Student: What is the target?

Tutor: A thioredoxin domain-containing protein from Actinomycetes, possibly just one domain of it. The site spans helices, a strand edge and the C-terminal tail.

Student: The target sequence is: MLYLTSLPELQSAVARQTALVVGCYSDWCPASSQSKPVFERVAAAHQHWACFAKVRTDESPDIAGVLSVTAIPSFYVFRTGRLLDTLRGSVPEARLIDWIRRNLRENAQQQHIA

The starting binder, a nanobody, is: EVQLQESGGGLVQAGGSLRLSCAASGRTDGILYMGWFRQAPGKEREFVAEIYWVDGITYYADSVKGRFTISRDNAKNTVYLQMNSLKPEDTAVYYCAARVISKIRGDYWGQGTQVTVSS

Folding the sequences together gives this model.
Amino acid sequence: MLYLTSLPELQSAVARQTALVVGCYSDWCPASSQSKPVFERVAAAHQHWACFAKVRTDESPDIAGVLSVTAIPSFYVFRTGRLLDTLRGSVPEARLIDWIRRNLRENAQQQHIA
Amino acid sequence: EVQLQESGGGLVQAGGSLRLSCAASGRTDGILYMGWFRQAPGKEREFVAEIYWVDGITYYADSVKGRFTISRDNAKNTVYLQMNSLKPEDTAVYYCAARVISKIRGDYWGQGTQVTVSS
Repeated sequence: MLYLTSLPELQSAVARQTALVVGCYSDWCPASSQSKPVFERVAAAHQHWACFAKVRTDESPDIAGVLSVTAIPSFYVFRTGRLLDTLRGSVPEARLIDWIRRNLRENAQQQHIA
Repeated sequence: EVQLQESGGGLVQAGGSLRLSCAASGRTDGILYMGWFRQAPGKEREFVAEIYWVDGITYYADSVKGRFTISRDNAKNTVYLQMNSLKPEDTAVYYCAARVISKIRGDYWGQGTQVTVSS
């Protein structure tokens, strides 16, 4: 699991990873803090699907700005440098897994800039 | 929102050179990479070159390797395409494109600049 603290780190991860899932959270928000263990379990169980990364939005306002984070927790799925979808709010583990799998399956293999 | 503006196209004799520029404006802080595509009449748009924004790594289509060089000026949010040893088959509209972190399922494109290589 990557821990991203700066915009250059995010840019490099999105650009270099075939598939990347980013979880945005804050320790100041109870819903976000409760969702963090769920995201970490999903990441540990599904490392072969994608690289997983987490971001503290209170620590990295530059990342939060670029991703247009309007709610926490929130999740972002990328494939080959392309943002495929966003998911906002706390969700059950099974919904998070299904959302990731569906997006990565439906958007298999794209060239760099289309 | 990102806007891309190409410049530097024109008419040149075979064997000549041109330098294309593409300036990005708007919300440019999330650019992942920028690049060039070209489209000749009646043909599909094809990849020419791209440059990764943070580390500067470049990739080229086989048809332009050794002749074209992509570069960037991060301070100006501008990419360049130096085109040398031009051939008539390089004649096309050249489009600048940018992939930006925040754009769901798409890229930003310029309006294109015409390059015409006469024999």

How should I read the results?

Tutor: All structures and binding changes here are computed, not measured. Numbering runs sequentially along each chain, with no antibody scheme. Each mutant is compared with the parent sequence, the best design so far.

Student: Is the mutant with aspartate 29 to leucine, tryptophan 53 to phenylalanine and isoleucine 104 to valine predicted to bind worse than the start?

Tutor: No, better, and it becomes the parent. Asp29 rested on the target's Val66, while Leu29 grazes Leu7, Gln11 and Val66. Phe53 loses a faint contact with Gln11, and Val104 keeps the packing against Leu83. The contacts don't reveal which mutation helps.

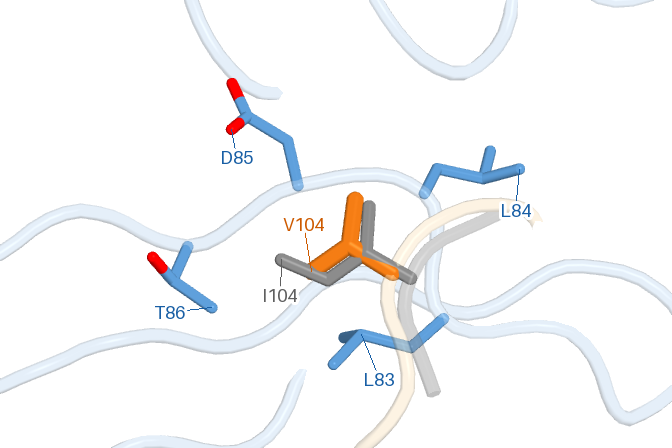
Isoleucine 104 to valine near target Leu83, with the old side chain gray, the new one orange and target residues blue. These views use one predicted model apiece and draw its polar contacts as dashes; only those that persist from model to model count as bonds in the text.

Student: What does glutamate 50 to leucine do to the modelled strength of the complex?

Tutor: It weakens it greatly, leaving no reliable binding pose. Glu50 only brushes the target's His112 and Ile113, so direct contacts hardly explain this. A polar group may be needed there.

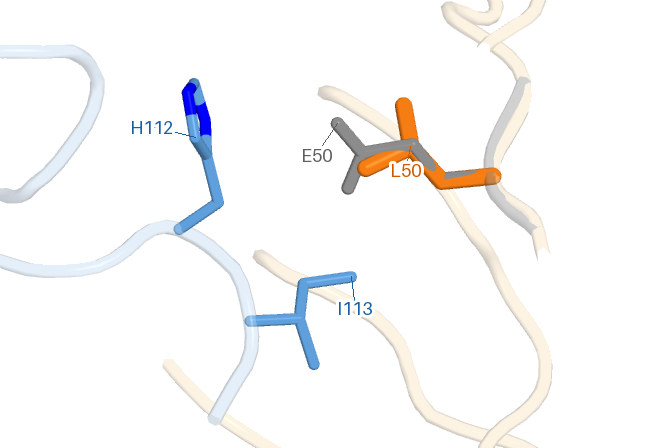
Glutamate 50 to leucine, overlaid on the parent's pose, near target His112 and Ile113.

Student: Is predicted affinity lost or gained with tyrosine 33 to asparagine, tyrosine 52 to phenylalanine and serine 102 to leucine?

Tutor: Much is lost, and the binder's placement becomes uncertain. In the parent, these residues lie against the target's Ile113, Ala15 and Leu67, respectively. Three contact points change together, so none can be singled out.

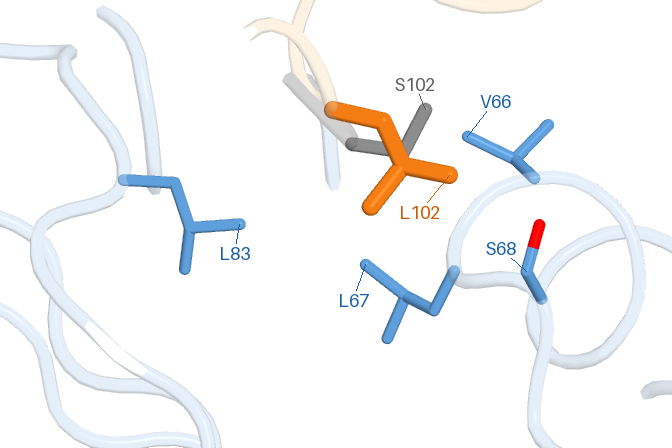
Serine 102 to leucine near target Val66 and Leu67.

Student: Is the mutant with isoleucine 57 to serine and valine 104 to arginine expected to bind worse?

Tutor: Yes, far worse, with no convincing pose. Ile57 only skims the target's Arg16, but Val104 sits against Leu83. A long, charged side chain may suit that hydrophobic spot poorly, though the serine could contribute.

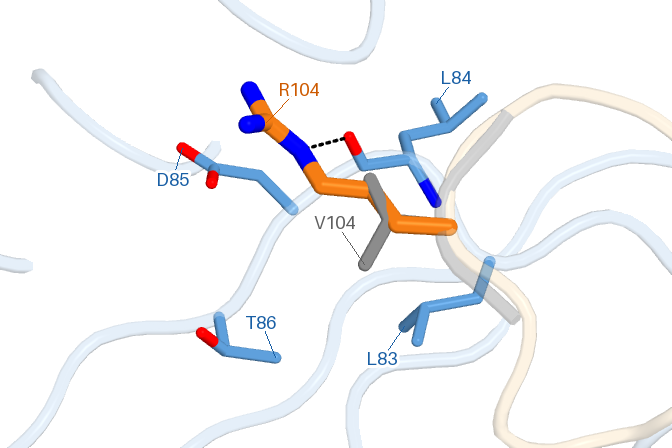
Valine 104 to arginine near target Leu83 and Leu84.

Student: What does tyrosine 33 to leucine do to the complex?

Tutor: It is predicted to strengthen it, and this becomes the parent. Both side chains press against Ile113 in the target's tail. The contact is retained, so perhaps a smaller aliphatic group simply fits the isoleucine better.

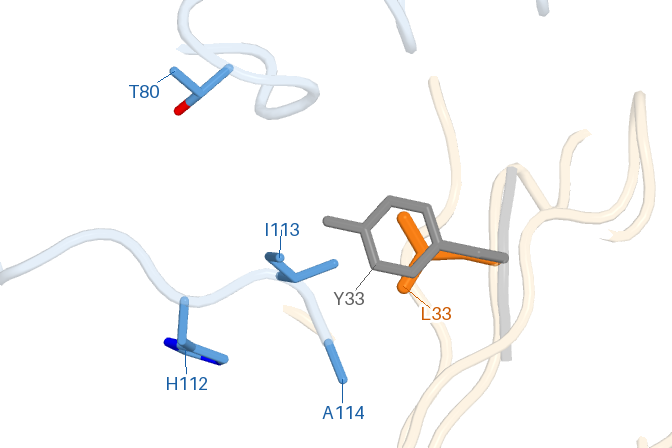
Tyrosine 33 to leucine near target Ile113.

Student: Does leucine 33 to asparagine lose or gain affinity?

Tutor: It loses predicted affinity. Asn33 merely grazes the target's Ile113 and Ala114. The binder's Arg99 gains packing on Gly81 and Ile113, and its Arg105 trades a salt bridge with Glu106 for a hydrogen bond to Asn107. Asparagine is about leucine's size, which suggests that hydrophobicity matters here.

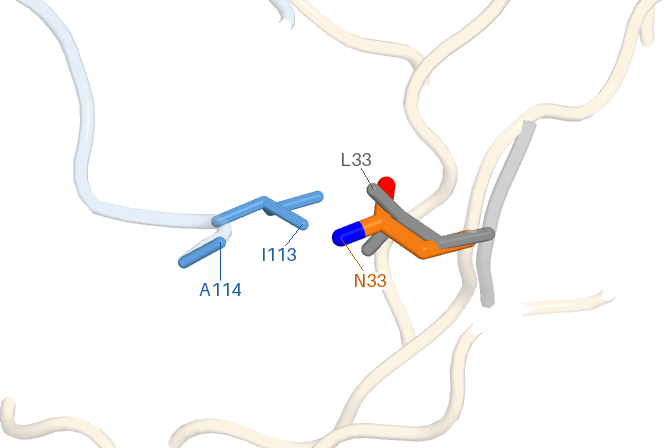
Leucine 33 to asparagine near target Ile113 and Ala114.

Student: Is leucine 32 to asparagine worse at binding?

Tutor: Yes, the prediction is worse. Leu32 nestles against the target's Gln11, Val14, Ala15 and Gly81, all of which Asn32 touches only lightly. A polar amide probably covers this largely nonpolar patch less well.

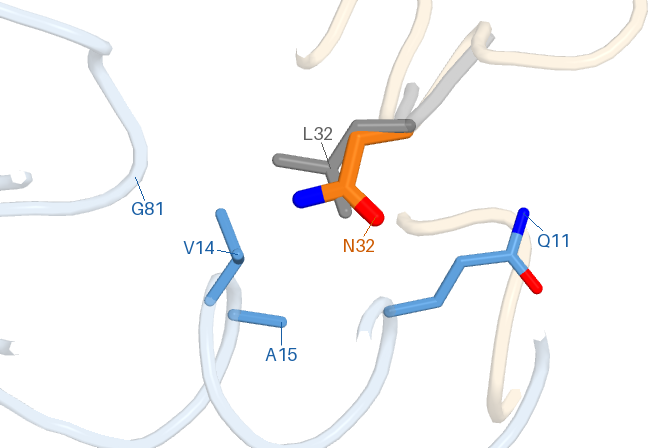
Leucine 32 to asparagine near target Gln11, Val14, Ala15 and Gly81.

Student: What do glycine 35 to proline and arginine 105 to glycine do to the complex?

Tutor: They weaken it in the model. Position 35 has no lasting target contact either way. Gly105 keeps the backbone hydrogen bond with the target's Leu83, but loses arginine's packing and hydrogen bond with Leu84 and its salt bridge with Glu106. That is a plausible cause, although proline could also strain the nanobody.

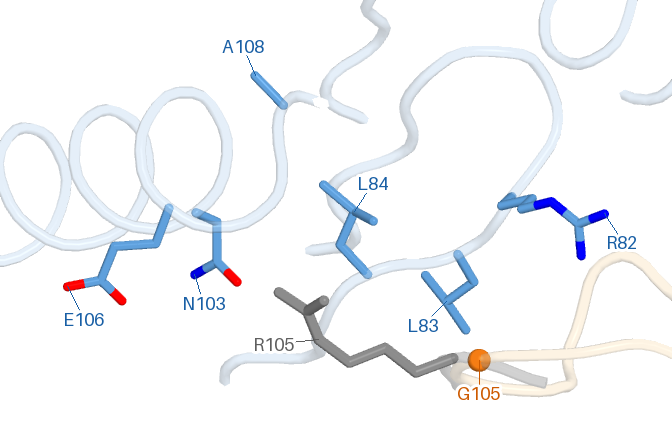
Arginine 105 to glycine near target Leu83, Leu84 and Glu106.

Student: Is affinity lost or gained with tyrosine 52 to phenylalanine and arginine 99 to methionine?

Tutor: The predicted loss is large. Phe52 keeps the target's Ala15 and adds His112. Met99 removes a like-charge pairing with Arg82 and packs against Gly81, Arg82, His112 and Ile113, but gives up a hydrogen bond to the His112 backbone. That bond or the tyrosine hydroxyl may matter more than extra packing.

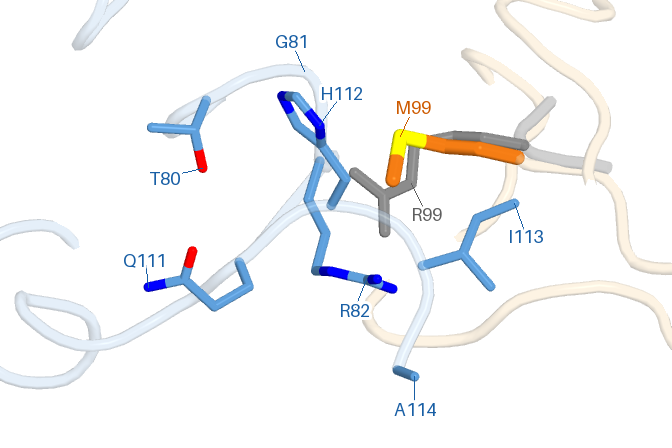
Arginine 99 to methionine near target Gly81, Arg82, His112 and Ile113.

Student: Is tyrosine 52 to tryptophan worse at binding?

Tutor: No, it is predicted to be better, and it becomes the parent. The larger ring keeps the target's Ala15 and reaches Gly81, while the binder's Leu32 lets go of both. The binder's Ile101 exchanges Gln11 for Val14 and Leu67. This more hydrophobic packing may explain the gain.

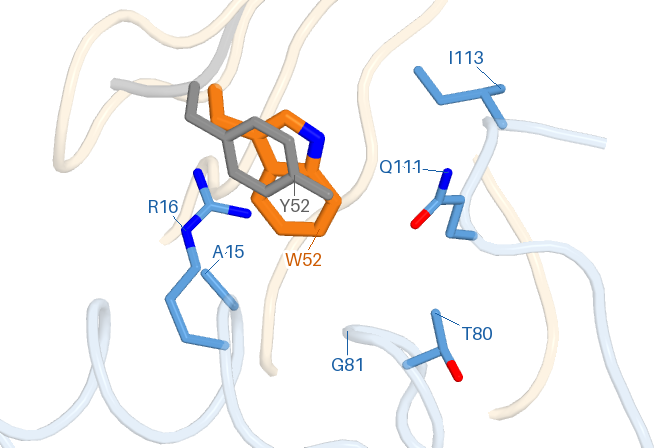
Tyrosine 52 to tryptophan near target Ala15 and Gly81.

Student: What do glycine 35 to aspartate and lysine 103 to tyrosine do to the complex?

Tutor: They strengthen it in the prediction, and both enter the parent. Position 35 shifts its faint contact from the target's Ile113 to His112, and position 103 still just brushes Leu83. The binder's Ser102 gains a hydrogen bond to the Val66 backbone, so the benefit may be indirect.

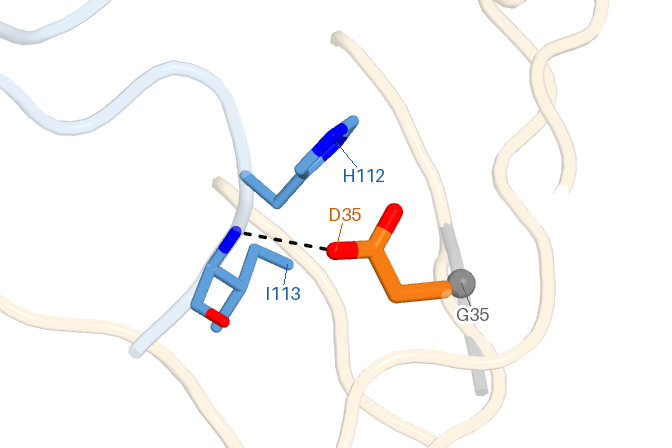
Glycine 35 to aspartate near target His112 and Ile113.

Student: Is affinity lost or gained with leucine 32 to asparagine, glutamate 50 to leucine and arginine 105 to tryptophan?

Tutor: A great deal of predicted affinity is lost, and no pose is trustworthy. The first two mutations each hurt alone. Tryptophan also cannot reproduce Arg105's salt bridge with the target's Glu106, but its own effect is unknown.

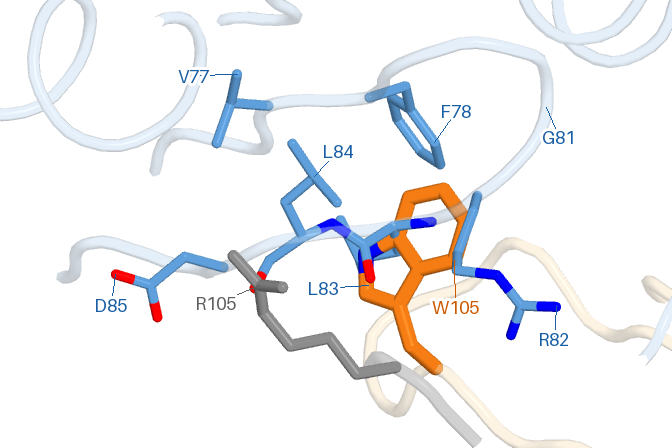
Arginine 105 to tryptophan, overlaid on the parent's pose, near target Leu83 and Leu84.

Student: Is the mutant with tyrosine 59 to phenylalanine and arginine 99 to leucine worse at binding?

Tutor: Yes, far worse in the model, which cannot place it reliably. Tyr59 has no stable target contact, whereas Arg99 lies against the target's Arg82. That points tentatively to the arginine as useful, despite the neighbouring positive charge.

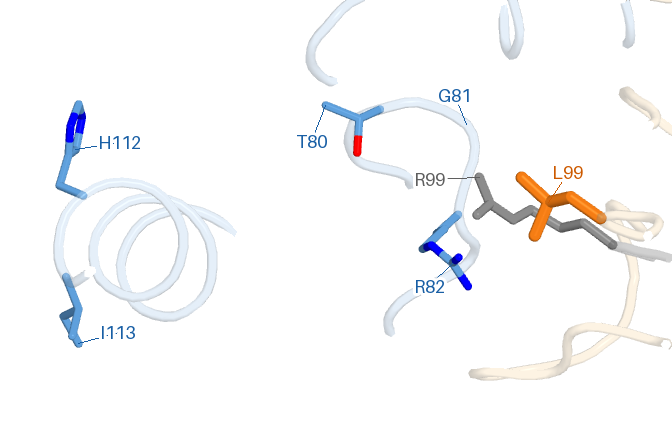
Arginine 99 to leucine near target Arg82.

Student: What do arginine 99 to phenylalanine and serine 102 to asparagine do to the complex?

Tutor: They sharply weaken the predicted complex, leaving its geometry uncertain. Arg99 is again replaced by a hydrophobic residue. Ser102 bonds to the target's Val66 backbone and sits against Leu67, where asparagine may be too large. Either could be responsible.

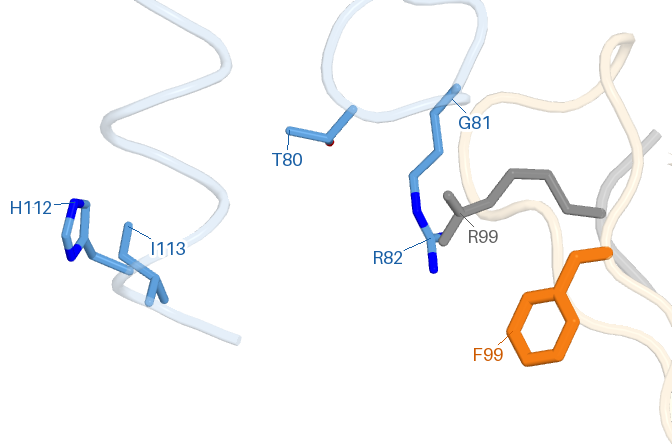
Arginine 99 to phenylalanine near target Gly81 and Arg82.

Student: Is affinity lost or gained with glutamate 50 to tyrosine and aspartate 55 to glutamate?

Tutor: It is predicted to fall. Tyr50 packs on the target's Ile113, where Glu50 only skimmed His112. Glu55 keeps the salt bridge with Arg16 and adds a hydrogen bond to Ser12. Meanwhile, the binder's Val54 loses Ser12 and its Ile101 loses Val14. The contacts give no clear verdict, though losing Glu50 hurt before.

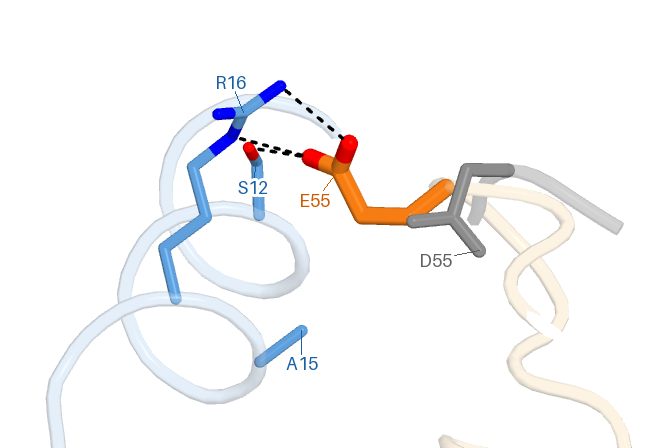
Aspartate 55 to glutamate near target Ser12 and Arg16.

Student: Is the mutant with serine 102 to glutamate and glycine 106 to asparagine worse at binding?

Tutor: Yes, the prediction is far worse, with no dependable pose. Glutamate cannot donate serine's side-chain hydrogen bond to the target's Val66 backbone, and brings a charge beside Leu67. Gly106 only grazes Arg82, but its flexibility might matter to the loop.

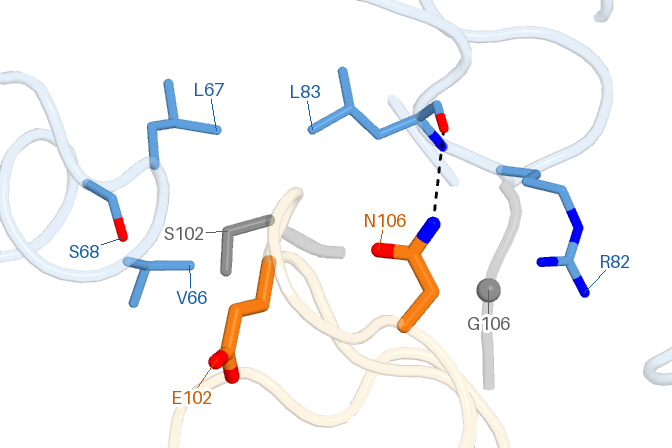
Serine 102 to glutamate and glycine 106 to asparagine near target Val66, Leu67 and Arg82.

Student: Which design is best overall?

Tutor: The one carrying Leu29, Leu33, Asp35, Trp52, Phe53, Tyr103 and Val104. It is predicted to bind far better than the start, with a confidently modelled interface. Its sequence is: EVQLQESGGGLVQAGGSLRLSCAASGRTLGILLMDWFRQAPGKEREFVAEIWFVDGITYYADSVKGRFTISRDNAKNTVYLQMNSLKPEDTAVYYCAARVISYVRGDYWGQGTQVTVSS

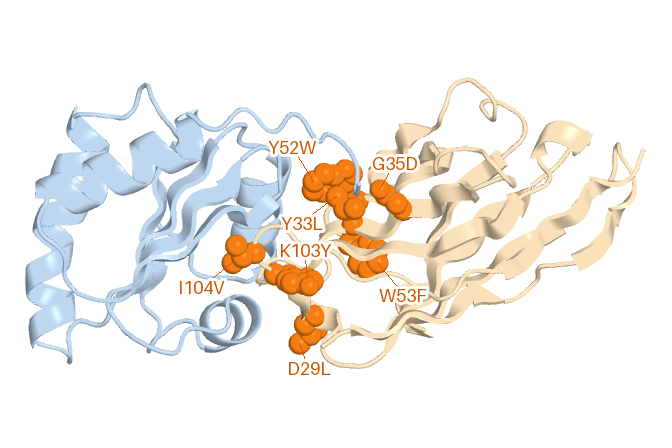
The final complex, with the target pale blue, the binder pale orange and the side chains that differ from the start as orange spheres.

Student: What does this target want from a binder?

Tutor: The predictions favor hydrophobic cover of its helices: the binder's Leu32 on Gln11 and Val14, Trp52 on Ala15, and Ile101 among Leu10, Val14, Val66, Leu67 and Phe78. They also favor leucine at binder position 33, with Trp109 against the target's Ile113 and Val104 against its Leu83.

Polar contacts surround this packing. The binder's Asp55 pairs with Arg16, its Asp107 with Arg82, and its Arg105 with Glu106 while also bonding to the strand backbone. Its small Ser102 bonds to the Val66 backbone.

The predictions disfavor asparagine at 32 or 33 and leucine in place of Glu50. Hydrophobic replacements for Arg99, larger residues at 102, arginine at 104 and loss of Arg105 also look unwise, though each appears only alongside other mutations.